Reading a minibinder interface on an ImmA/IrrE family metallo-endopeptidase

The starting design is a helical minibinder of 64 residues that lays its first and third helices against an ImmA/IrrE family metallo-endopeptidase from Arcanobacterium.

Target, possibly a single domain of the protein: MTVEELEQFIESHGVKIVYTPQLETCGGYSKQHQTIYMPGSYQSLPKNALSVLAHEYAHHLLGHDGPQPPTEEERADRLAAQLIISPTEYELAEKLHEGQLSAIAEELGVTTWIVKAYQRCLRVS

Starting design: MSREEEALEFYRRRDRRARELLREYLRERGSPAAEAIVRQMEAEFGPVFAAQFERFLRLLERLQ

A model of the two together, with the target as the first chain:
């Protein structure tokens, strides 16, 4: 999945996306404004942008408002991973790279923390 | 259905469809029907999805 495809999906569901230089390494979600705030620098960092955008949209989907405890942040991470990782592509990448985390993340075009979150989803089921 | 379940089902439906077309492609490999399947994917889902299908094929070739 590309950042552009996810952006279009999010915006078609009534959520705004704002890239701002006031954020350097983290995104944010405002329930009041129905708006995701992204680091402006991530417009040139597609792996980071895809992973963080999915995480912030997961806060929207879960109905989160304001800071969340670690368990709800983990829940957001798992949902984000399920949104942007194709199960078919993951199976092929895992076999090709023999389970090596960084190689799988590079192959899928996401960060390693998203791949780890996806792997946790597989262990629960 | 909750908002999260609807979002997941949207993407899962697309992944299932891509997997189905991949199976048909492999069955028809080496015939004119295989190229028609690739064109059907591009027409049905657009060039971004067609590129994803081509990644599936390249990954499968690297596994062999």

Helix 1 covers the target's F9, L61, L79 and L83 and forms hydrogen bonds with S86 and T88. Helix 3 rests on the target's L92 and L96 and pairs arginines with E89 and E107. All structures and binding effects here are computed, not measured.

Substitutions are always in the binder. Each variant is compared with the reference, the best design so far.

What does R3P/Y11L do? The binder's R3 hydrogen-bonds to the target's H60, and its Y11 lies against the target's M1, F9 and L83.

Prediction: Computed binding goes up sharply, and this variant becomes the reference. P3 only grazes the target's L61, L11 keeps F9 and L83, and binder E4 gains target L62. Leucine may fit this hydrophobic patch better, and proline is often tolerated near a helix's start, but their effects cannot be separated.

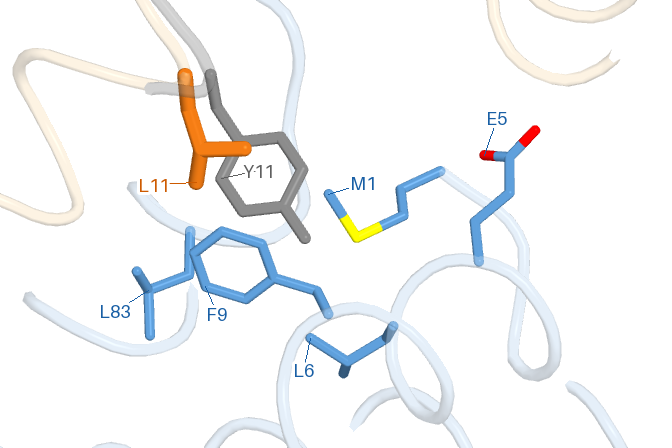
Y11L beside target M1, F9 and L83, with the old side chain gray, the new one orange and target residues blue. Only one of the repeated predictions is pictured each time, with dashes for its possible hydrogen bonds; the discussion ignores those that don't recur across predictions.

How does R55H/F56L fare? R55 forms salt bridges with the target's E5 and E89, while F56 rests on its T88 and E89.

Prediction: The pair is predicted to be harmless but no help, so the reference stays. H55 hydrogen-bonds to target E89 and E107, and L56 keeps the phenylalanine's partners. The new hydrogen bonds may offset the lost salt bridges.

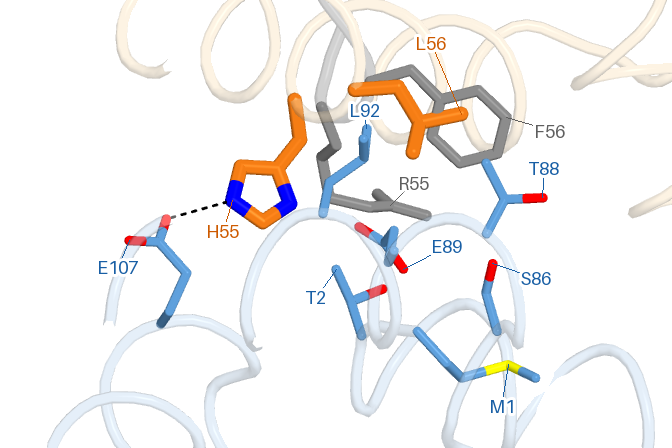
R55H/F56L with target T88, E89 and E107.

What about R13E/S31R/A34V? None of the original residues touches the target steadily.

Prediction: It is expected to reduce affinity greatly. The new residues make no steady contact either, yet the binder shifts, and its L8 leaves target Q82 and L83. An indirect effect on the fold is possible, though the contacts reveal no cause.

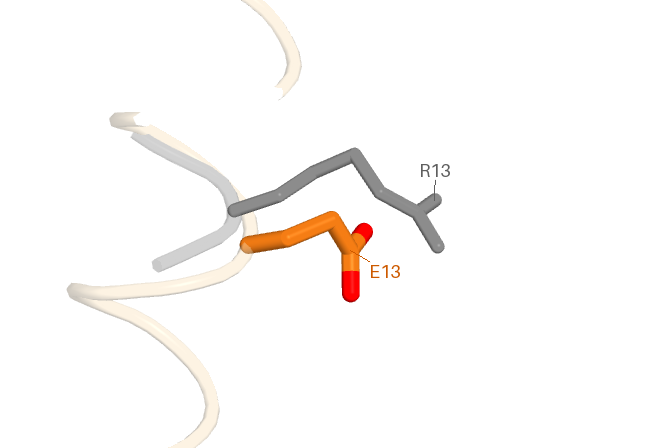
R13E, with the old binder overlaid on the new pose and no target residue close enough to draw.

What follows from L11V/D15N/F56I? L11 touches the target's F9 and L83, D15 hydrogen-bonds to its S86 and T88, and F56 lies on its T88 and E89.

Prediction: Computed binding falls steeply. V11 loses target F9, N15 touches S86 without the hydrogen bonds, and I56 loses T88. Valine's shorter reach and the loss of aspartate's charged hydrogen-bond acceptor could both contribute.

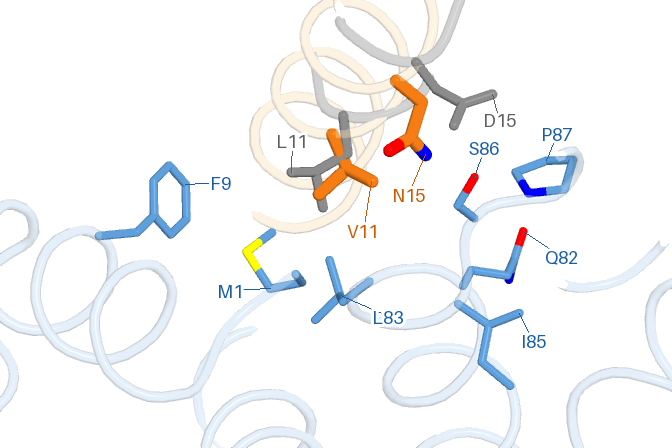
D15N and L11V near target F9, L83, S86 and P87.

Where does L8E/F10L/L63R lead? L8 nestles against the target's L79, Q82 and L83, F10 against its F9, and L63 against its L92, K95 and L96.

Prediction: The combination is predicted to be very harmful, and the model finds no reliable placement for the binder. Putting charges on both hydrophobic patches is a plausible cause.

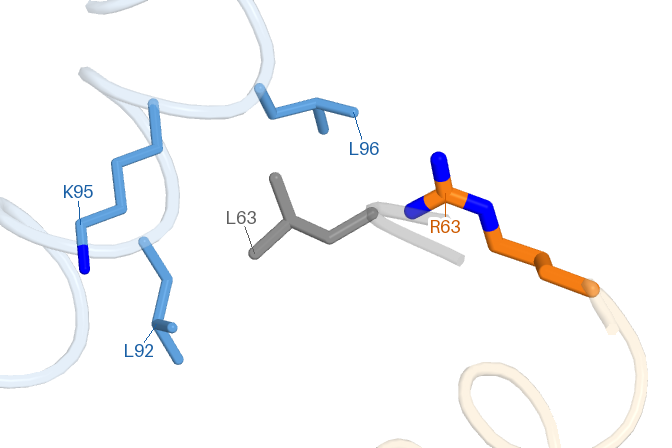
L63R overlaid on the reference pose, beside target L92, K95 and L96.

What happens with E4L/L11R/D15T? E4 pairs with the target's R75 and touches its L62 and L79. L11 covers target F9 and L83, and D15 bonds to target S86 and T88.

Prediction: Expected affinity drops heavily, and the binding position becomes uncertain. Leucine cannot form the salt bridge, arginine brings charge to a nonpolar surface, and threonine may not reproduce aspartate's hydrogen bonds.

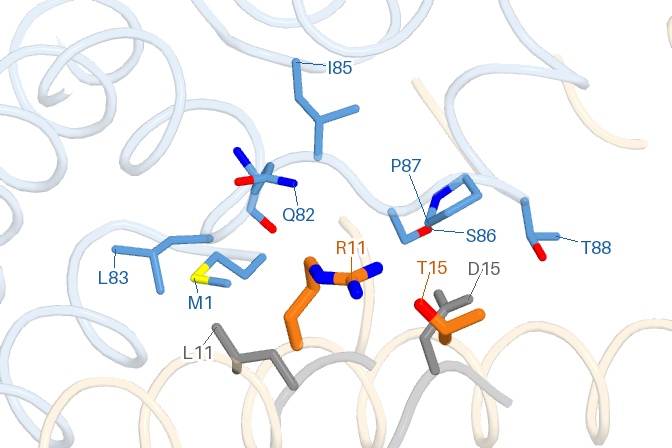
L11R/D15T near target L83, S86 and T88.

How does R19Y/V48I compare? R19 hydrogen-bonds to the target's T88 and forms a salt bridge with its E91, while V48 touches the target's E5.

Prediction: Computed binding goes down. Y19 still lies against target T88 but makes neither polar interaction, and I48 reaches target Q8 as well as E5. The lost charge pair may outweigh the added packing.

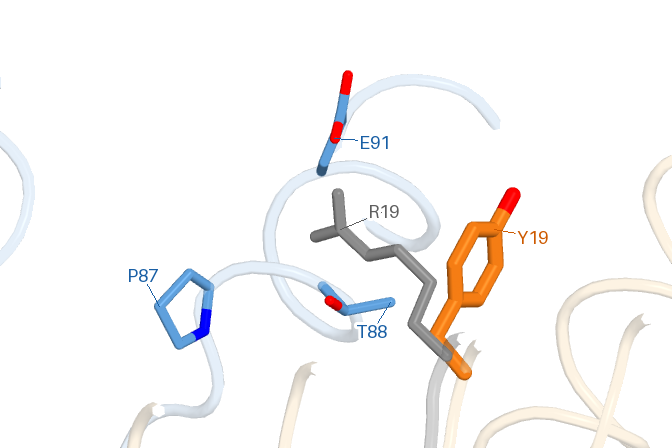
R19Y beside target P87, T88 and E91.

What comes of E4D/L8M/R55L? E4 pairs with the target's R75, L8 sits on its L79, Q82 and L83, and R55 pairs with its E5 and E89.

Prediction: A large loss of affinity is expected, with no dependable docking. Aspartate has less reach, methionine is more flexible, and leucine lacks arginine's charge. Any of these could matter.

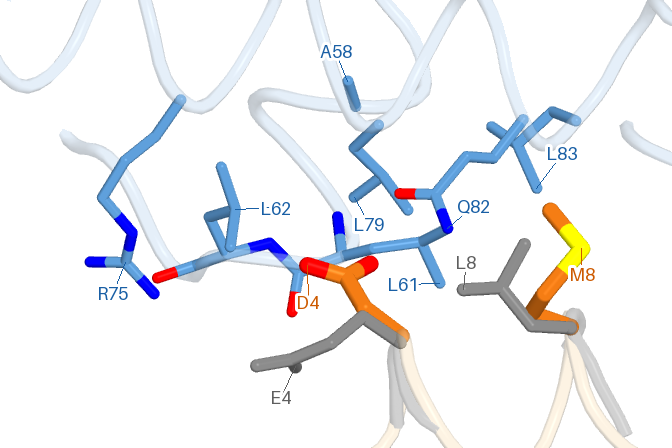
L8M and E4D overlaid on the reference pose, near target L62, R75, L79 and L83.

What does R13E/A33G/A34V do? None of these binder positions has a steady partner on the target.

Prediction: Computed binding rises substantially, and this variant becomes the reference. The new residues also stay off the target, and binder L60 even loses target L92, so contacts do not explain the gain. R13E and A34V fared badly alongside S31R, which suggests that the loop before helix 2 matters. Glycine may ease its turn.

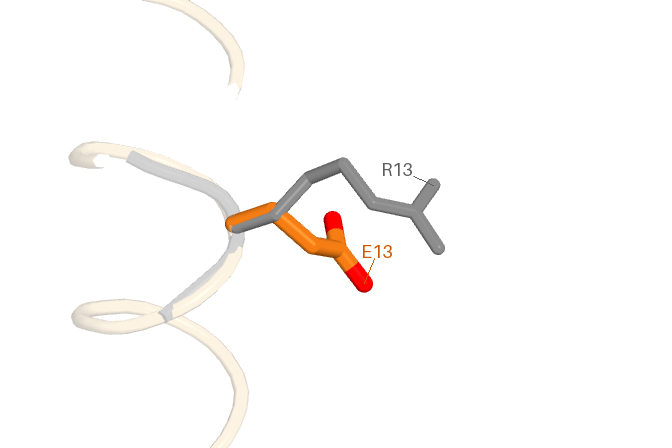
R13E, with no target residue near enough to draw.

How about V48N/L59A? V48 touches the target's E5, and L59 lies across its E89, L92 and E107.

Prediction: The pair is predicted to be severely harmful, leaving the binder without a clear position. Alanine probably leaves a gap over target L92, and asparagine may destabilize helix 3.

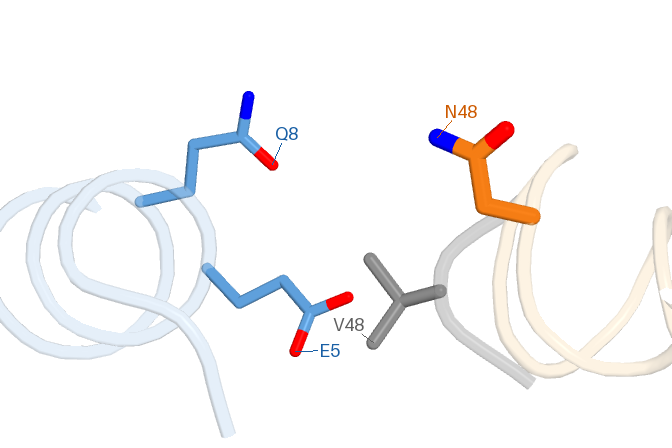
V48N overlaid on the reference pose, beside target E5 and Q8.

What is the effect of A7W/A51R? A7 sits against the target's L61, and A51 just brushes the target's E5.

Prediction: It is expected to reduce affinity sharply, and no convincing complex emerges. Tryptophan may be too bulky for alanine's space, although the arginine could share responsibility.

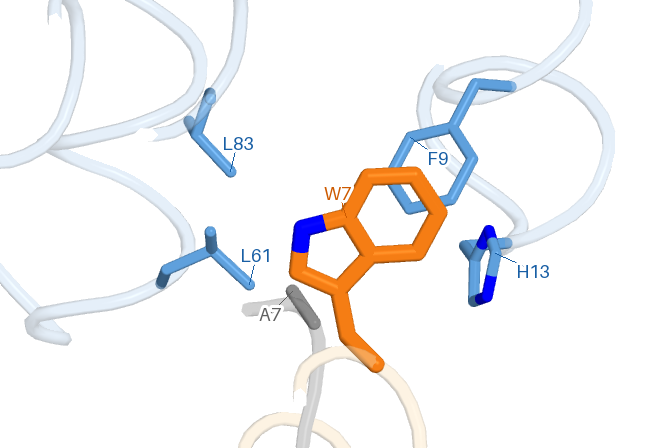
A7W overlaid on the reference pose, among target F9, H13, L61 and L83.

What does E4R/L11A/V48A bring? E4 pairs with the target's R75, L11 now rests on its L83, and V48 touches its E5.

Prediction: Computed binding goes far down. R4 puts a positive charge near target R75, A11 keeps L83, and A48 hardly reaches E5. Repulsion and thinner packing probably outweigh new contacts elsewhere, including a salt bridge from binder R14 to target E5.

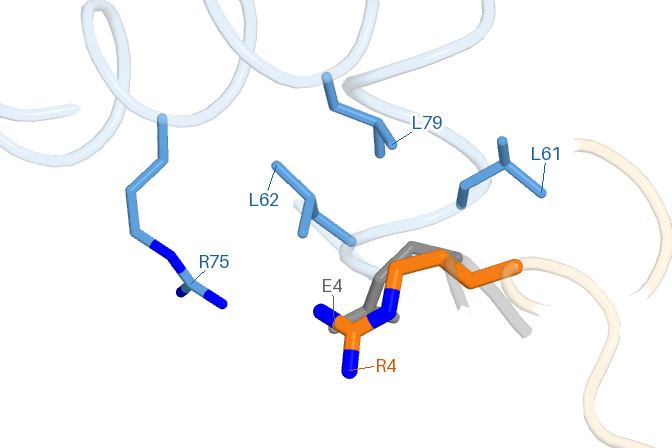
E4R beside target L62, R75 and L79.

How does P3W/A7V/F56H turn out? P3 grazes the target's L61, A7 sits against that same leucine, and F56 covers target T88 and E89.

Prediction: The model expects much weaker binding and cannot place the binder with confidence. Crowding near target L61 is one possible reason, and the more polar histidine is another.

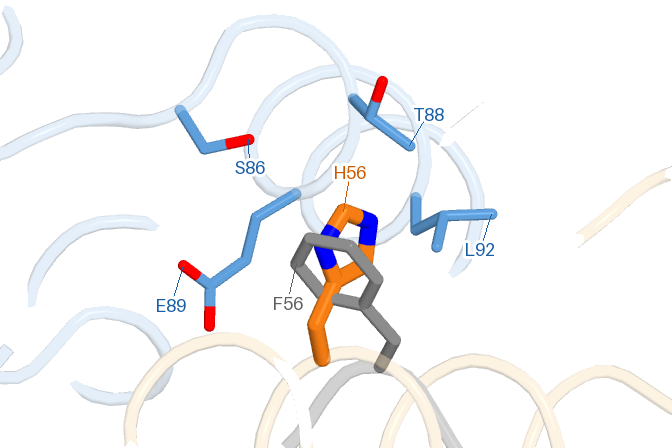
F56H near target S86, T88, E89 and L92.

What about E4Q/L11V/F56Y? E4 pairs with the target's R75 and touches its L62 and L79, L11 rests on its L83, and F56 on its T88 and E89.

Prediction: This is expected to reduce affinity. Q4 keeps only target L79, and V11 makes glancing contact with Q82 and L83. Y56 gains a hydrogen bond to target S86 while binder D15 loses its own. That exchange seems not to repay the lost salt bridge and packing.

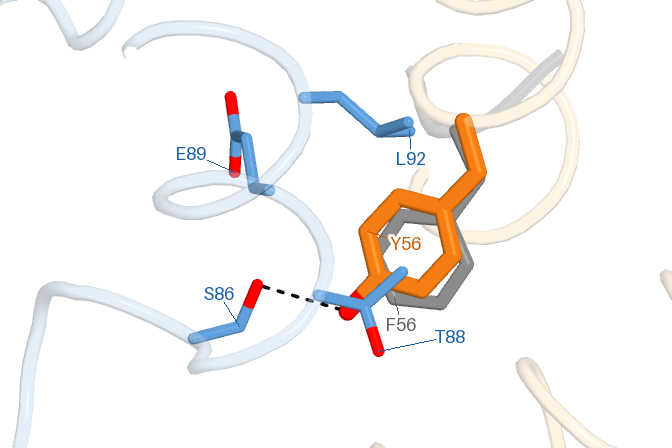
F56Y with target S86, T88 and E89.

Where does A7V/L63R lead? A7 touches the target's L61, and L63 lies on its L92, K95 and L96.

Prediction: Computed binding declines markedly. V7 reaches target F9 as well as L61, but R63 only skims L96. The binder shifts, parting its L8 from target L83 and its R55 from target E89. Valine may act as a wedge, and arginine probably suits the leucines and nearby lysine poorly.

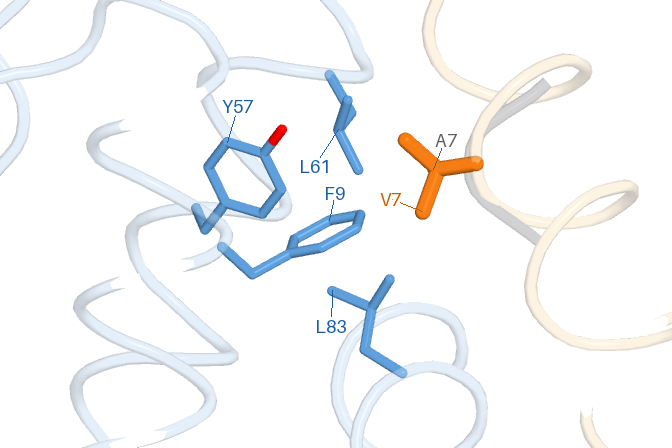
A7V among target F9, Y57, L61 and L83.

What happens with R12I/V48I? R12 lightly touches the target's Q82, and V48 rests on the target's E5.

Prediction: The pair is predicted to be very harmful. I12 has no steady partner, I48 keeps target E5, and binder L8 loses target L83. These modest changes do not readily explain so large a drop.

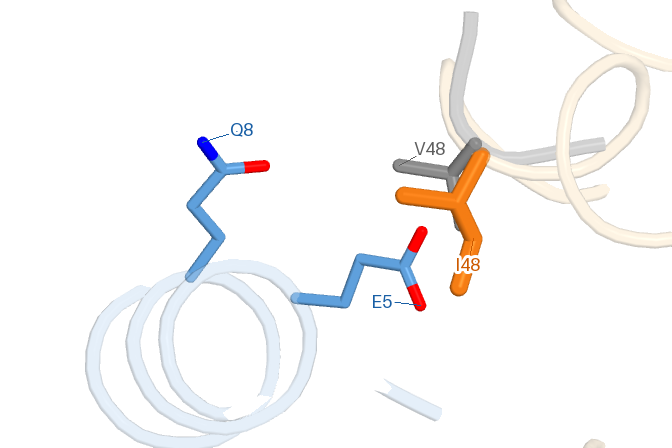
V48I beside target E5 and Q8.

The best design carries R3P/Y11L/R13E/A33G/A34V. It has a confidently modelled interface and is predicted to bind far better than the start.

Final design: MSPEEEALEFLRERDRRARELLREYLRERGSPGVEAIVRQMEAEFGPVFAAQFERFLRLLERLQ

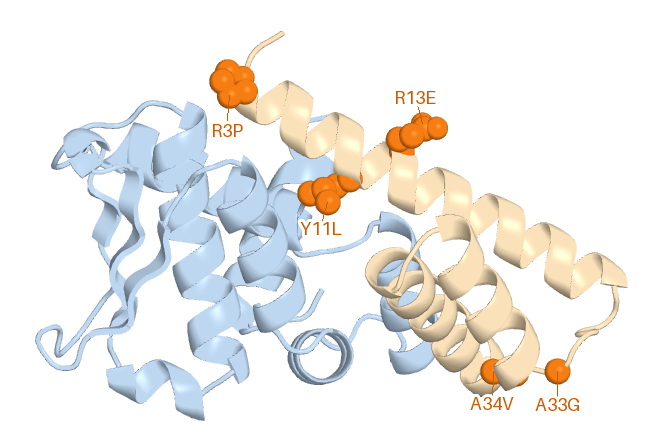
The final complex, with the target pale blue, the binder pale orange and side chains that differ from the start as orange spheres.

What does this target want? Every variant combines substitutions, so preferences at single positions remain inferences. The predictions favor nonpolar coverage of both hydrophobic patches. On helix 1, a small A7, leucines at 8 and 11, and F10 cover the target's F9, L61, L79 and L83. On helix 3, L59 and L63 cover the target's L92 and L96. Binder position 48 does best with valine, while 56 takes phenylalanine or, alongside H55, leucine.

Around these patches, the predictions favor complementary polar groups: binder E4 for target R75, D15 for target S86 and T88, R19 for target E91, and R62 for target E107. Binder position 55 suits a hydrogen-bond donor facing the target's glutamates.

They disfavor charges at binder positions 8, 11 and 63, extra bulk at 7, smaller side chains at 11 and 59, and loss or reversal of the charge at 4. Away from the interface, they favor E13 and V34 combined with G33 rather than R31, so even residues that never meet the target deserve attention.